Interviewer: The starting design is a 63-residue minibinder: PPSAEELIREMREQMREFRKIFRRKLRNADDPGERALILAVARIARANLPISFFLEYVRNRFQ

Its target is calmodulin-like isoform X1 from Haliotis, or possibly one domain of it: MVSGTNEAVSVPDVFKMFDSDGDGYIPANEIGTPIRALGHVITNTELTALMRSVQVEKRGKVDLKTFQRMADSIQPSDTNRQLKEAFEVIDREGSGNVNATELRHLLTTLGDRMTDDEFNVLLQELDIDKTGNITCSDFIYLMTR

Computed backbone of the complex, before any changes:
């Protein structure tokens, strides 16, 4: 087991935490957060397909066995690769850079909503001016910090 | 596919519900080990939610 900074949580631990009533089930419409808490980066489109594949829609709720099957069917997330691929889609010219202005809207509206002032501070910490370019590695750092 | 504004709105709603759930769990937890687990789960879920919405946004707008 690798010691250090990685925080691994078990499927039963996460399930118990989100089984608020203690009745052995999590409502199907609430399953996205516990899945993501297991370390998976999964879009809503992918989550909907997963729930359909294990027939969760017919039951409306998820027991531990079904939750374990859902977790086992998701490929381990490689968040850096996923973010790199998304960056490459945005970087249509293949320059390895994206203008910071183009990403400002996304970075200031996703997550815990970063203000324009907070975004400017981060650009200064990365030695990027307000009109400068963001490299792929800078982008991944900003998204994963 | 949902618009960018719809995705951002949905993400904000899920972040709001997320914060409410974890505030309640921390308020009710007095064991240090239980609190550490709740915080670890919260950190992982919070980190992955915005990334998941960003990936969906890129798929809907550029792919």
């Amino acid at each position: 087991m690798v010691s250090g900074t990685n925080e691994a949580v078990s499927v039963p631990d996460v399930f118990k935490m989100f089984d608020s009533d203690g009745d052995g089930y999590i409502p199907a419409n609430e399953i996205g957060t516990p899945i993501r808490a297991l370390g998976h980066v999964i879009t809503n489109t992918e989550l909907t397909a997963l729930m359909r594949s294990v027939q969760v829609e017919k039951r409306g709720k998820v027991d531990l066995k079904t939750f374990q099957r859902m977790a086992d069917s998701i490929q381990p997330s490689d968040t850096n690769r996923q973010l790199k691929e998304a960056f490459e889609v945005i970087d249509r010219e293949g320059s390895g850079n994206v203008n910071a202005t183009e990403l400002r809207h996304l970075l200031t509206t996703l997550g815990d909503r970063m203000t324009d002032d907070e975004f400017n501070v981060l650009l200064q910490e990365l030695d990027i001016d307000k009109t400068g370019n963001i490299t792929c590695s800078d982008f991944i750092y900003l998204m994963t910090r | 596919p949902p618009s960018a504004e719809e995705l951002i709105r949905e993400m904000r709603e899920q972040m709001r519900e997320f914060r409410k759930i974890f505030r309640r769990k921390l308020r009710n937890a007095d064991d240090p080990g239980e609190r550490a687990l709740i915080l670890a789960v919260a950190r992982i879920a919070r980190a992955n939610l915005p990334i998941s919405f960003f990936l969906e946004y890129v798929r809907n707008r550029f792919q």

How does the binder sit?

Designer: Its second helix makes most of the contacts, running from target M17 past R36 to L83 and I90, while its first helix reaches target F18 and L110. All structures here, and every verdict on whether binding rises, falls or holds, are computed rather than measured.

Interviewer: The first step changes the binder's E to S at position 5, P to F at position 50 and S to A at position 52. E5 has no steady contact, P50 grazes target L110, and S52 hydrogen-bonds to target R36 and I42. What happens?

Designer: It scores above the start and becomes the parent sequence, the base for further replacements. F50 nestles against target L107, L110, R113 and M143, and A52 meets target T43. Filling a hydrophobic site while removing a helical proline plausibly helps, but no replacement can take sole credit.

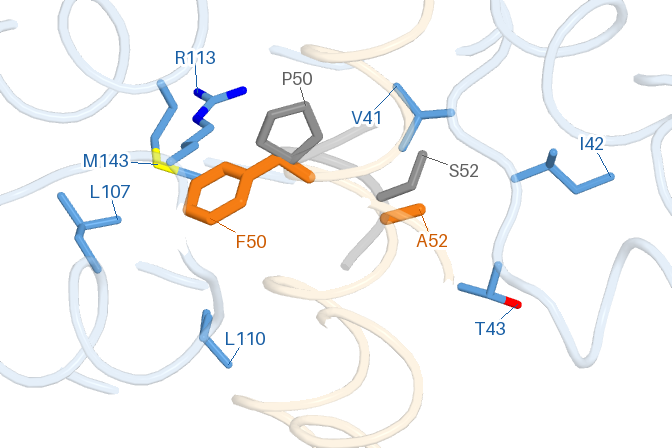
P to F at position 50 and S to A at position 52, old side chains gray and new orange, with target residues including T43, L107 and M143 in blue. The close-ups each come from a single predicted structure, whose polar contacts are dashed; the discussion ignores those that don't recur across predictions.

Interviewer: And A to R at position 47, where alanine just brushes target R113?

Designer: That scores above the parent sequence and is kept. Arginine lies against target T144 and hydrogen-bonds to its backbone, so the extra reach probably pays.

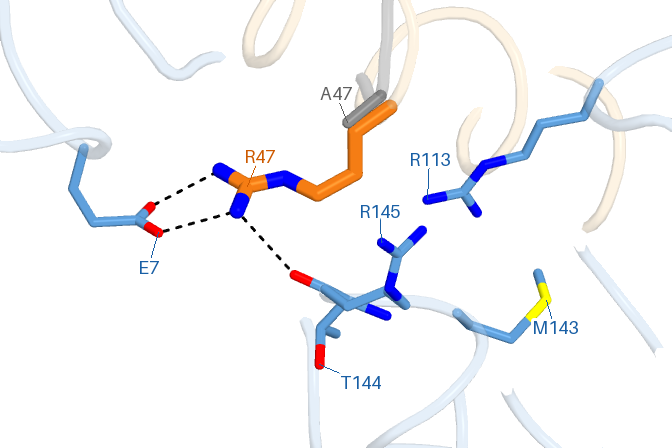
A to R at position 47, with target R113 and T144.

Interviewer: Next come R to W at position 47, A to V at position 52 and V to L at position 58. The old residues touch target T144, V41 through T43, and A86, V89 and I90, respectively.

Designer: Together they score far below the parent sequence. No reliable binding arrangement emerges, so contacts cannot tell us which is responsible.

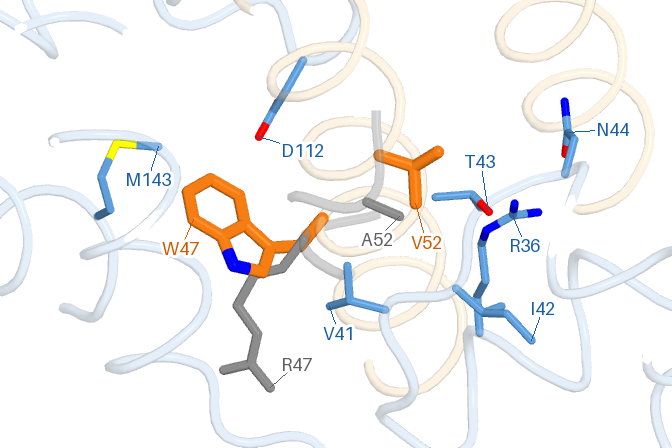
R to W at position 47 and A to V at position 52, with target R36, T43 and M143.

Interviewer: What about L to K at position 55? Leucine rests on target Q82 and L83.

Designer: The variant scores far below the parent sequence. Lysine hydrogen-bonds to target Q82 but loses L83, suggesting that a polar bond cannot replace nonpolar packing here.

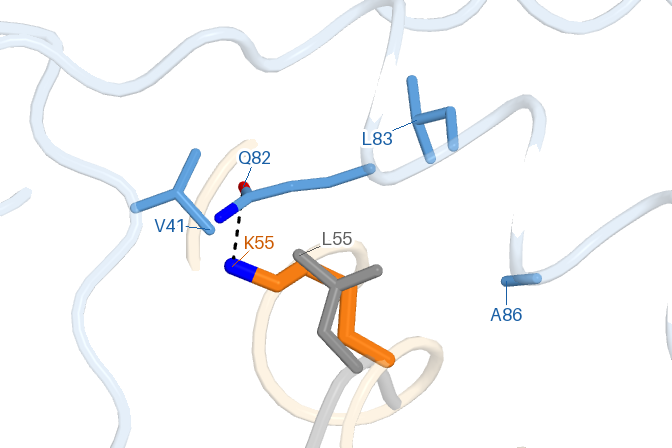
L to K at position 55, with target Q82 and L83.

Interviewer: Then V to E at position 58, where valine sits against target A86, V89 and I90?

Designer: It scores far below the parent sequence. The binder shifts, and glutamate only skims target V89, I90 and L107. Burying a charge in this greasy patch is probably too costly.

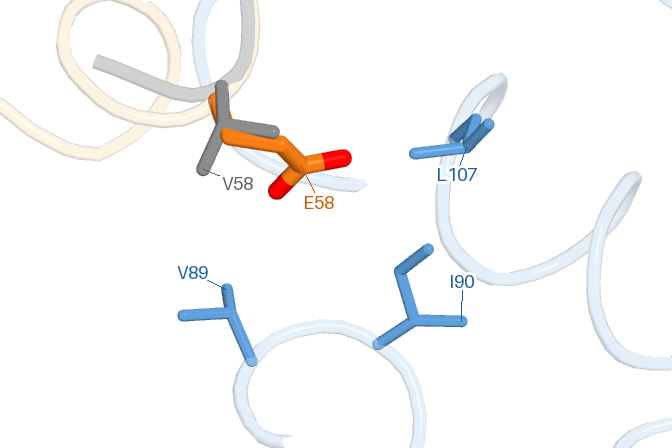
V to E at position 58, with the old binder laid onto the new pose beside target V89, I90 and L107.

Interviewer: How does N to W at position 48 fare? Asparagine bonds to the backbone of target R36 and touches H40 and V41.

Designer: Far below the parent sequence. Tryptophan contacts target R36, G39 and V41, but the hydrogen bond disappears and binder I51 leaves target T79. A small polar group seems to fit better.

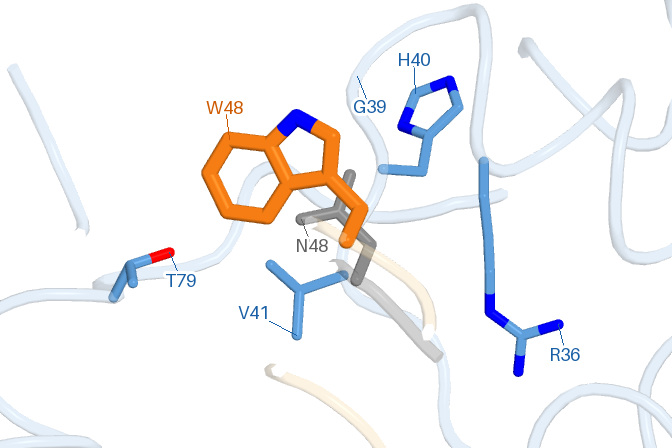
N to W at position 48, with target R36, G39 and V41.

Interviewer: Take R to V at position 61, where arginine has no lasting target contact.

Designer: This step scores above the parent sequence and carries forward. Valine has no steady partner either, but binder L37, F50 and F53 gain contacts with target D13, L106 and L110, respectively. The benefit is presumably indirect.

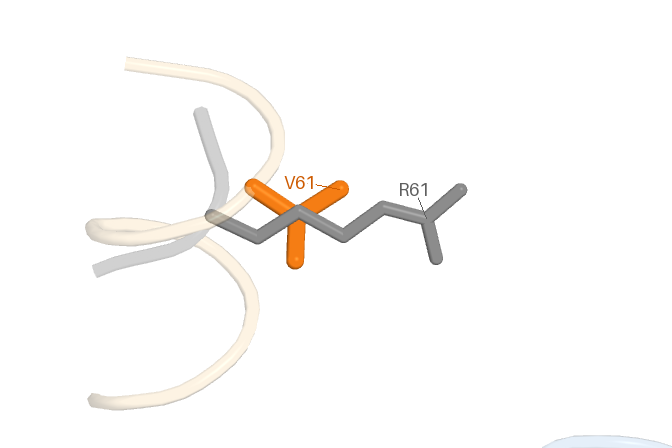
R to V at position 61, with no target residue close enough to draw.

Interviewer: What of I to R at position 44? Isoleucine leans on target A37.

Designer: It scores below the parent sequence. Arginine keeps that contact and adds hydrogen bonds to target N6 and the A37 backbone, while binder L37 loses target D13. The bonds may not repay the cost of partly burying a charge.

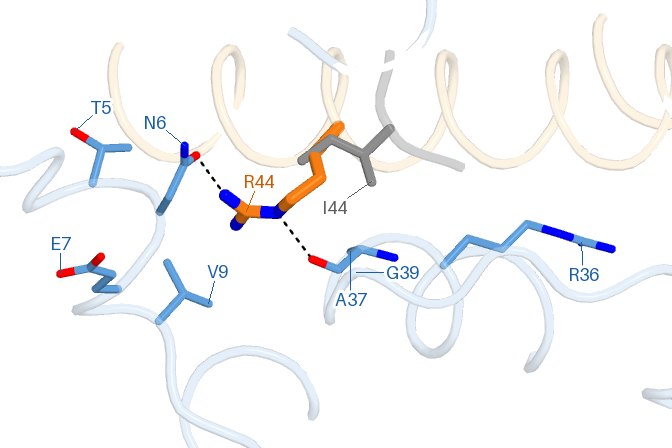
I to R at position 44, with target N6 and A37.

Interviewer: And N to R at position 28, which has no steady target partner?

Designer: It scores about level with the parent sequence and is not kept. Arginine finds no partner either, which likely explains the indifference.

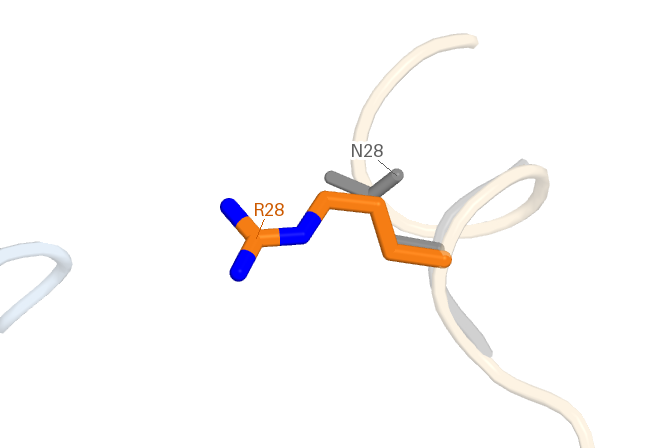
N to R at position 28, with no target residue near enough to show.

Interviewer: Now M to Y at position 11. Methionine touches target G111.

Designer: That scores below the parent sequence. Tyrosine adds a hydrogen bond to that glycine's backbone, but binder M15 loses its packing and R19 its backbone bond at target D112. The rigid ring may unsettle its neighbours.

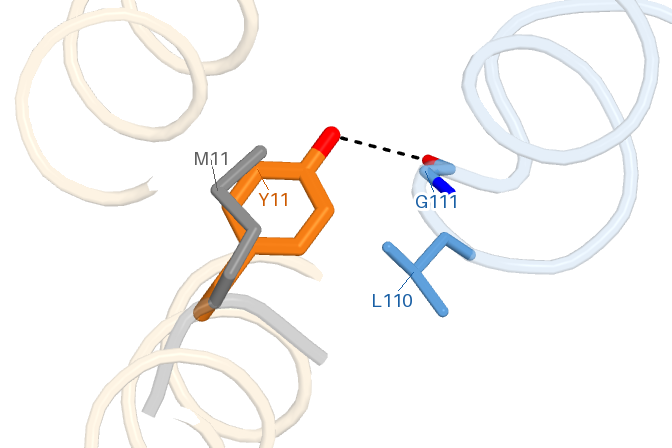
M to Y at position 11, with target L110 and G111.

Interviewer: What follows from Q to I at position 14, where glutamine hydrogen-bonds to target N44?

Designer: The design scores far below the parent sequence. Isoleucine cannot make that bond and hardly reaches target N44, while binder R19 loses its backbone bond to target D112. Glutamine's amide probably helps position the first helix.

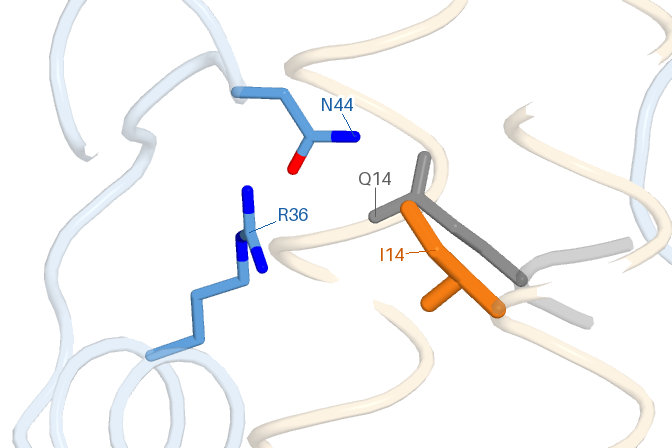
Q to I at position 14, with target R36 and N44.

Interviewer: Consider V to I at position 41. The binder's valine sits among target V9, M17, F18 and A37.

Designer: This replacement scores below the parent sequence. Isoleucine loses target A37 while keeping the rest, so even an extra carbon seems to disturb the fit.

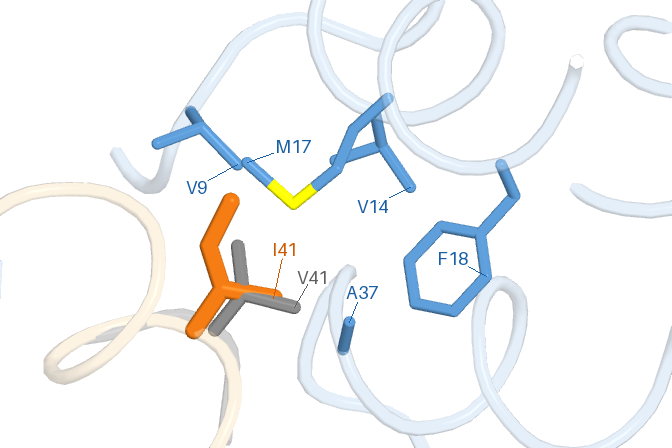
V to I at position 41, with target V9, M17, F18 and A37.

Interviewer: Next are R to K at position 19, F to Y at position 22 and R to S at position 59. R19 makes a salt bridge and backbone bond with target D112, F22 contacts target F18 and T33, and R59 grazes target Q82.

Designer: The combination scores far below the parent sequence. K19 retains only the salt bridge, and neither Y22 nor S59 holds a target contact. Lost aromatic packing may contribute, though the effects cannot be separated.

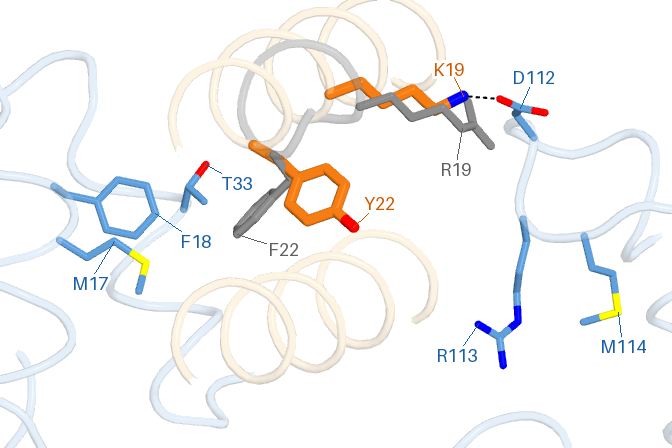
R to K at position 19 and F to Y at position 22, with target F18, T33 and D112.

Interviewer: How about L to E at position 49, where leucine lies along target R36?

Designer: It scores below the parent sequence. Glutamate hydrogen-bonds to target T33 and still touches R36, but forms no salt bridge. That arginine's nonpolar stem may suit leucine better.

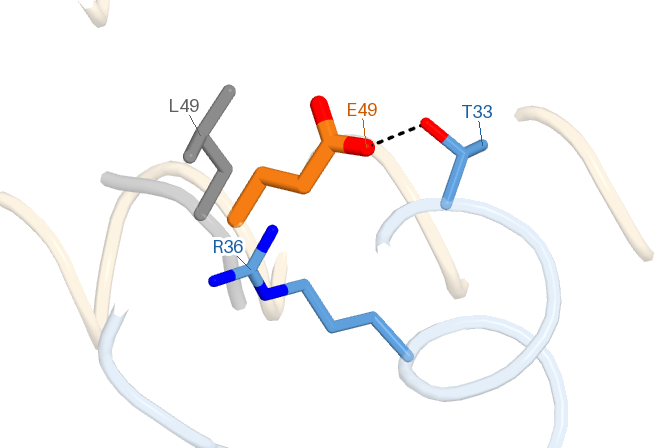
L to E at position 49, with target T33 and R36.

Interviewer: Then R to V at position 12, V to I at position 41 and Q to V at position 63? R12 bonds to the target's T109 backbone, binder V41 occupies the site by target M17, and Q63 brushes target V89.

Designer: These score below the parent sequence. V12 meets target E118, I41 trades target A37 for V14, and V63 settles on target V89. The first helix loses contacts at target G111 and D112 while gaining others. That may hurt, but I41 is already unfavorable alone.

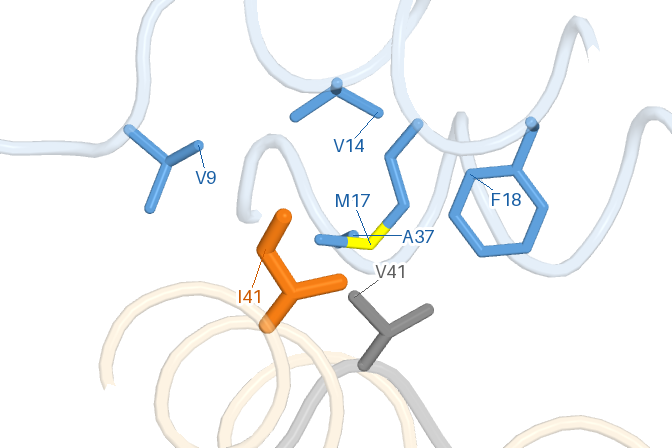
V to I at position 41, with target V14, M17 and F18.

Interviewer: And Q to E at position 63, that light contact with target V89?

Designer: It scores below the parent sequence. Glutamate touches just as lightly, while contacts with target G111 through R113 are lost elsewhere. The local contacts do not explain why.

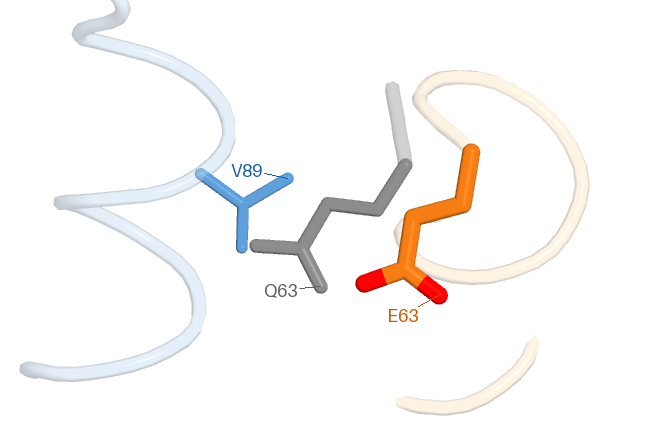
Q to E at position 63, with target V89.

Interviewer: What about F to P at position 22, whose ring rests on target F18 and T33?

Designer: That scores far below the parent sequence. Proline holds neither contact and probably distorts the helix. Tyrosine also loses these contacts, which suggests phenylalanine's packing matters.

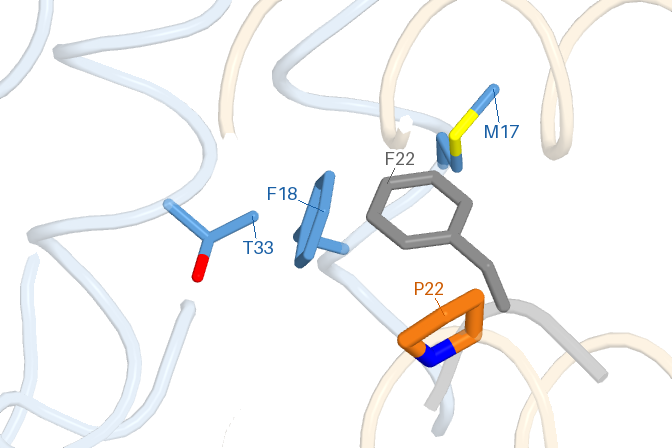
F to P at position 22, with target F18 and T33.

Interviewer: Which design comes out best?

Designer: The one carrying S5, R47, F50, A52 and V61. It scores far above the start, with a confidently predicted interface: PPSASELIREMREQMREFRKIFRRKLRNADDPGERALILAVARIARRNLFIAFFLEYVRNVFQ

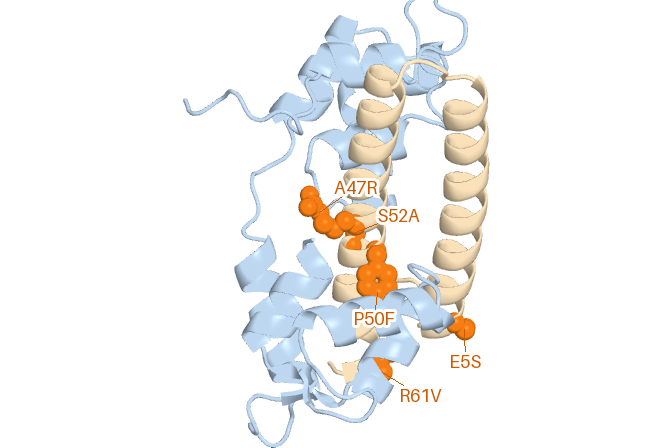
The final complex, target pale blue and binder pale orange, with side chains that differ from the start as orange spheres.

Interviewer: So what does this target want from a binder?

Designer: The predictions favor a hydrophobic second helix, with F50, I51, F54, L55 and V58 covering the target surface around L83, I90, L106 and M143. They favor phenylalanine at binder position 22 and compact valine at 41 beside target F18, with nonpolar residues at 44 and 49. Valine also beats arginine at 61, outside the contact surface.

The favored polar links are specific: binder Q14 to target N44, R19 to target D112, and R47 and N48 to the target backbone at T144 and R36. The predictions argue against the charges tried at binder positions 44, 49, 55, 58 and 63, added bulk at 11, 41 and 48, and proline at 22. A new hydrogen bond is no assurance of better predicted binding, especially when existing packing is lost.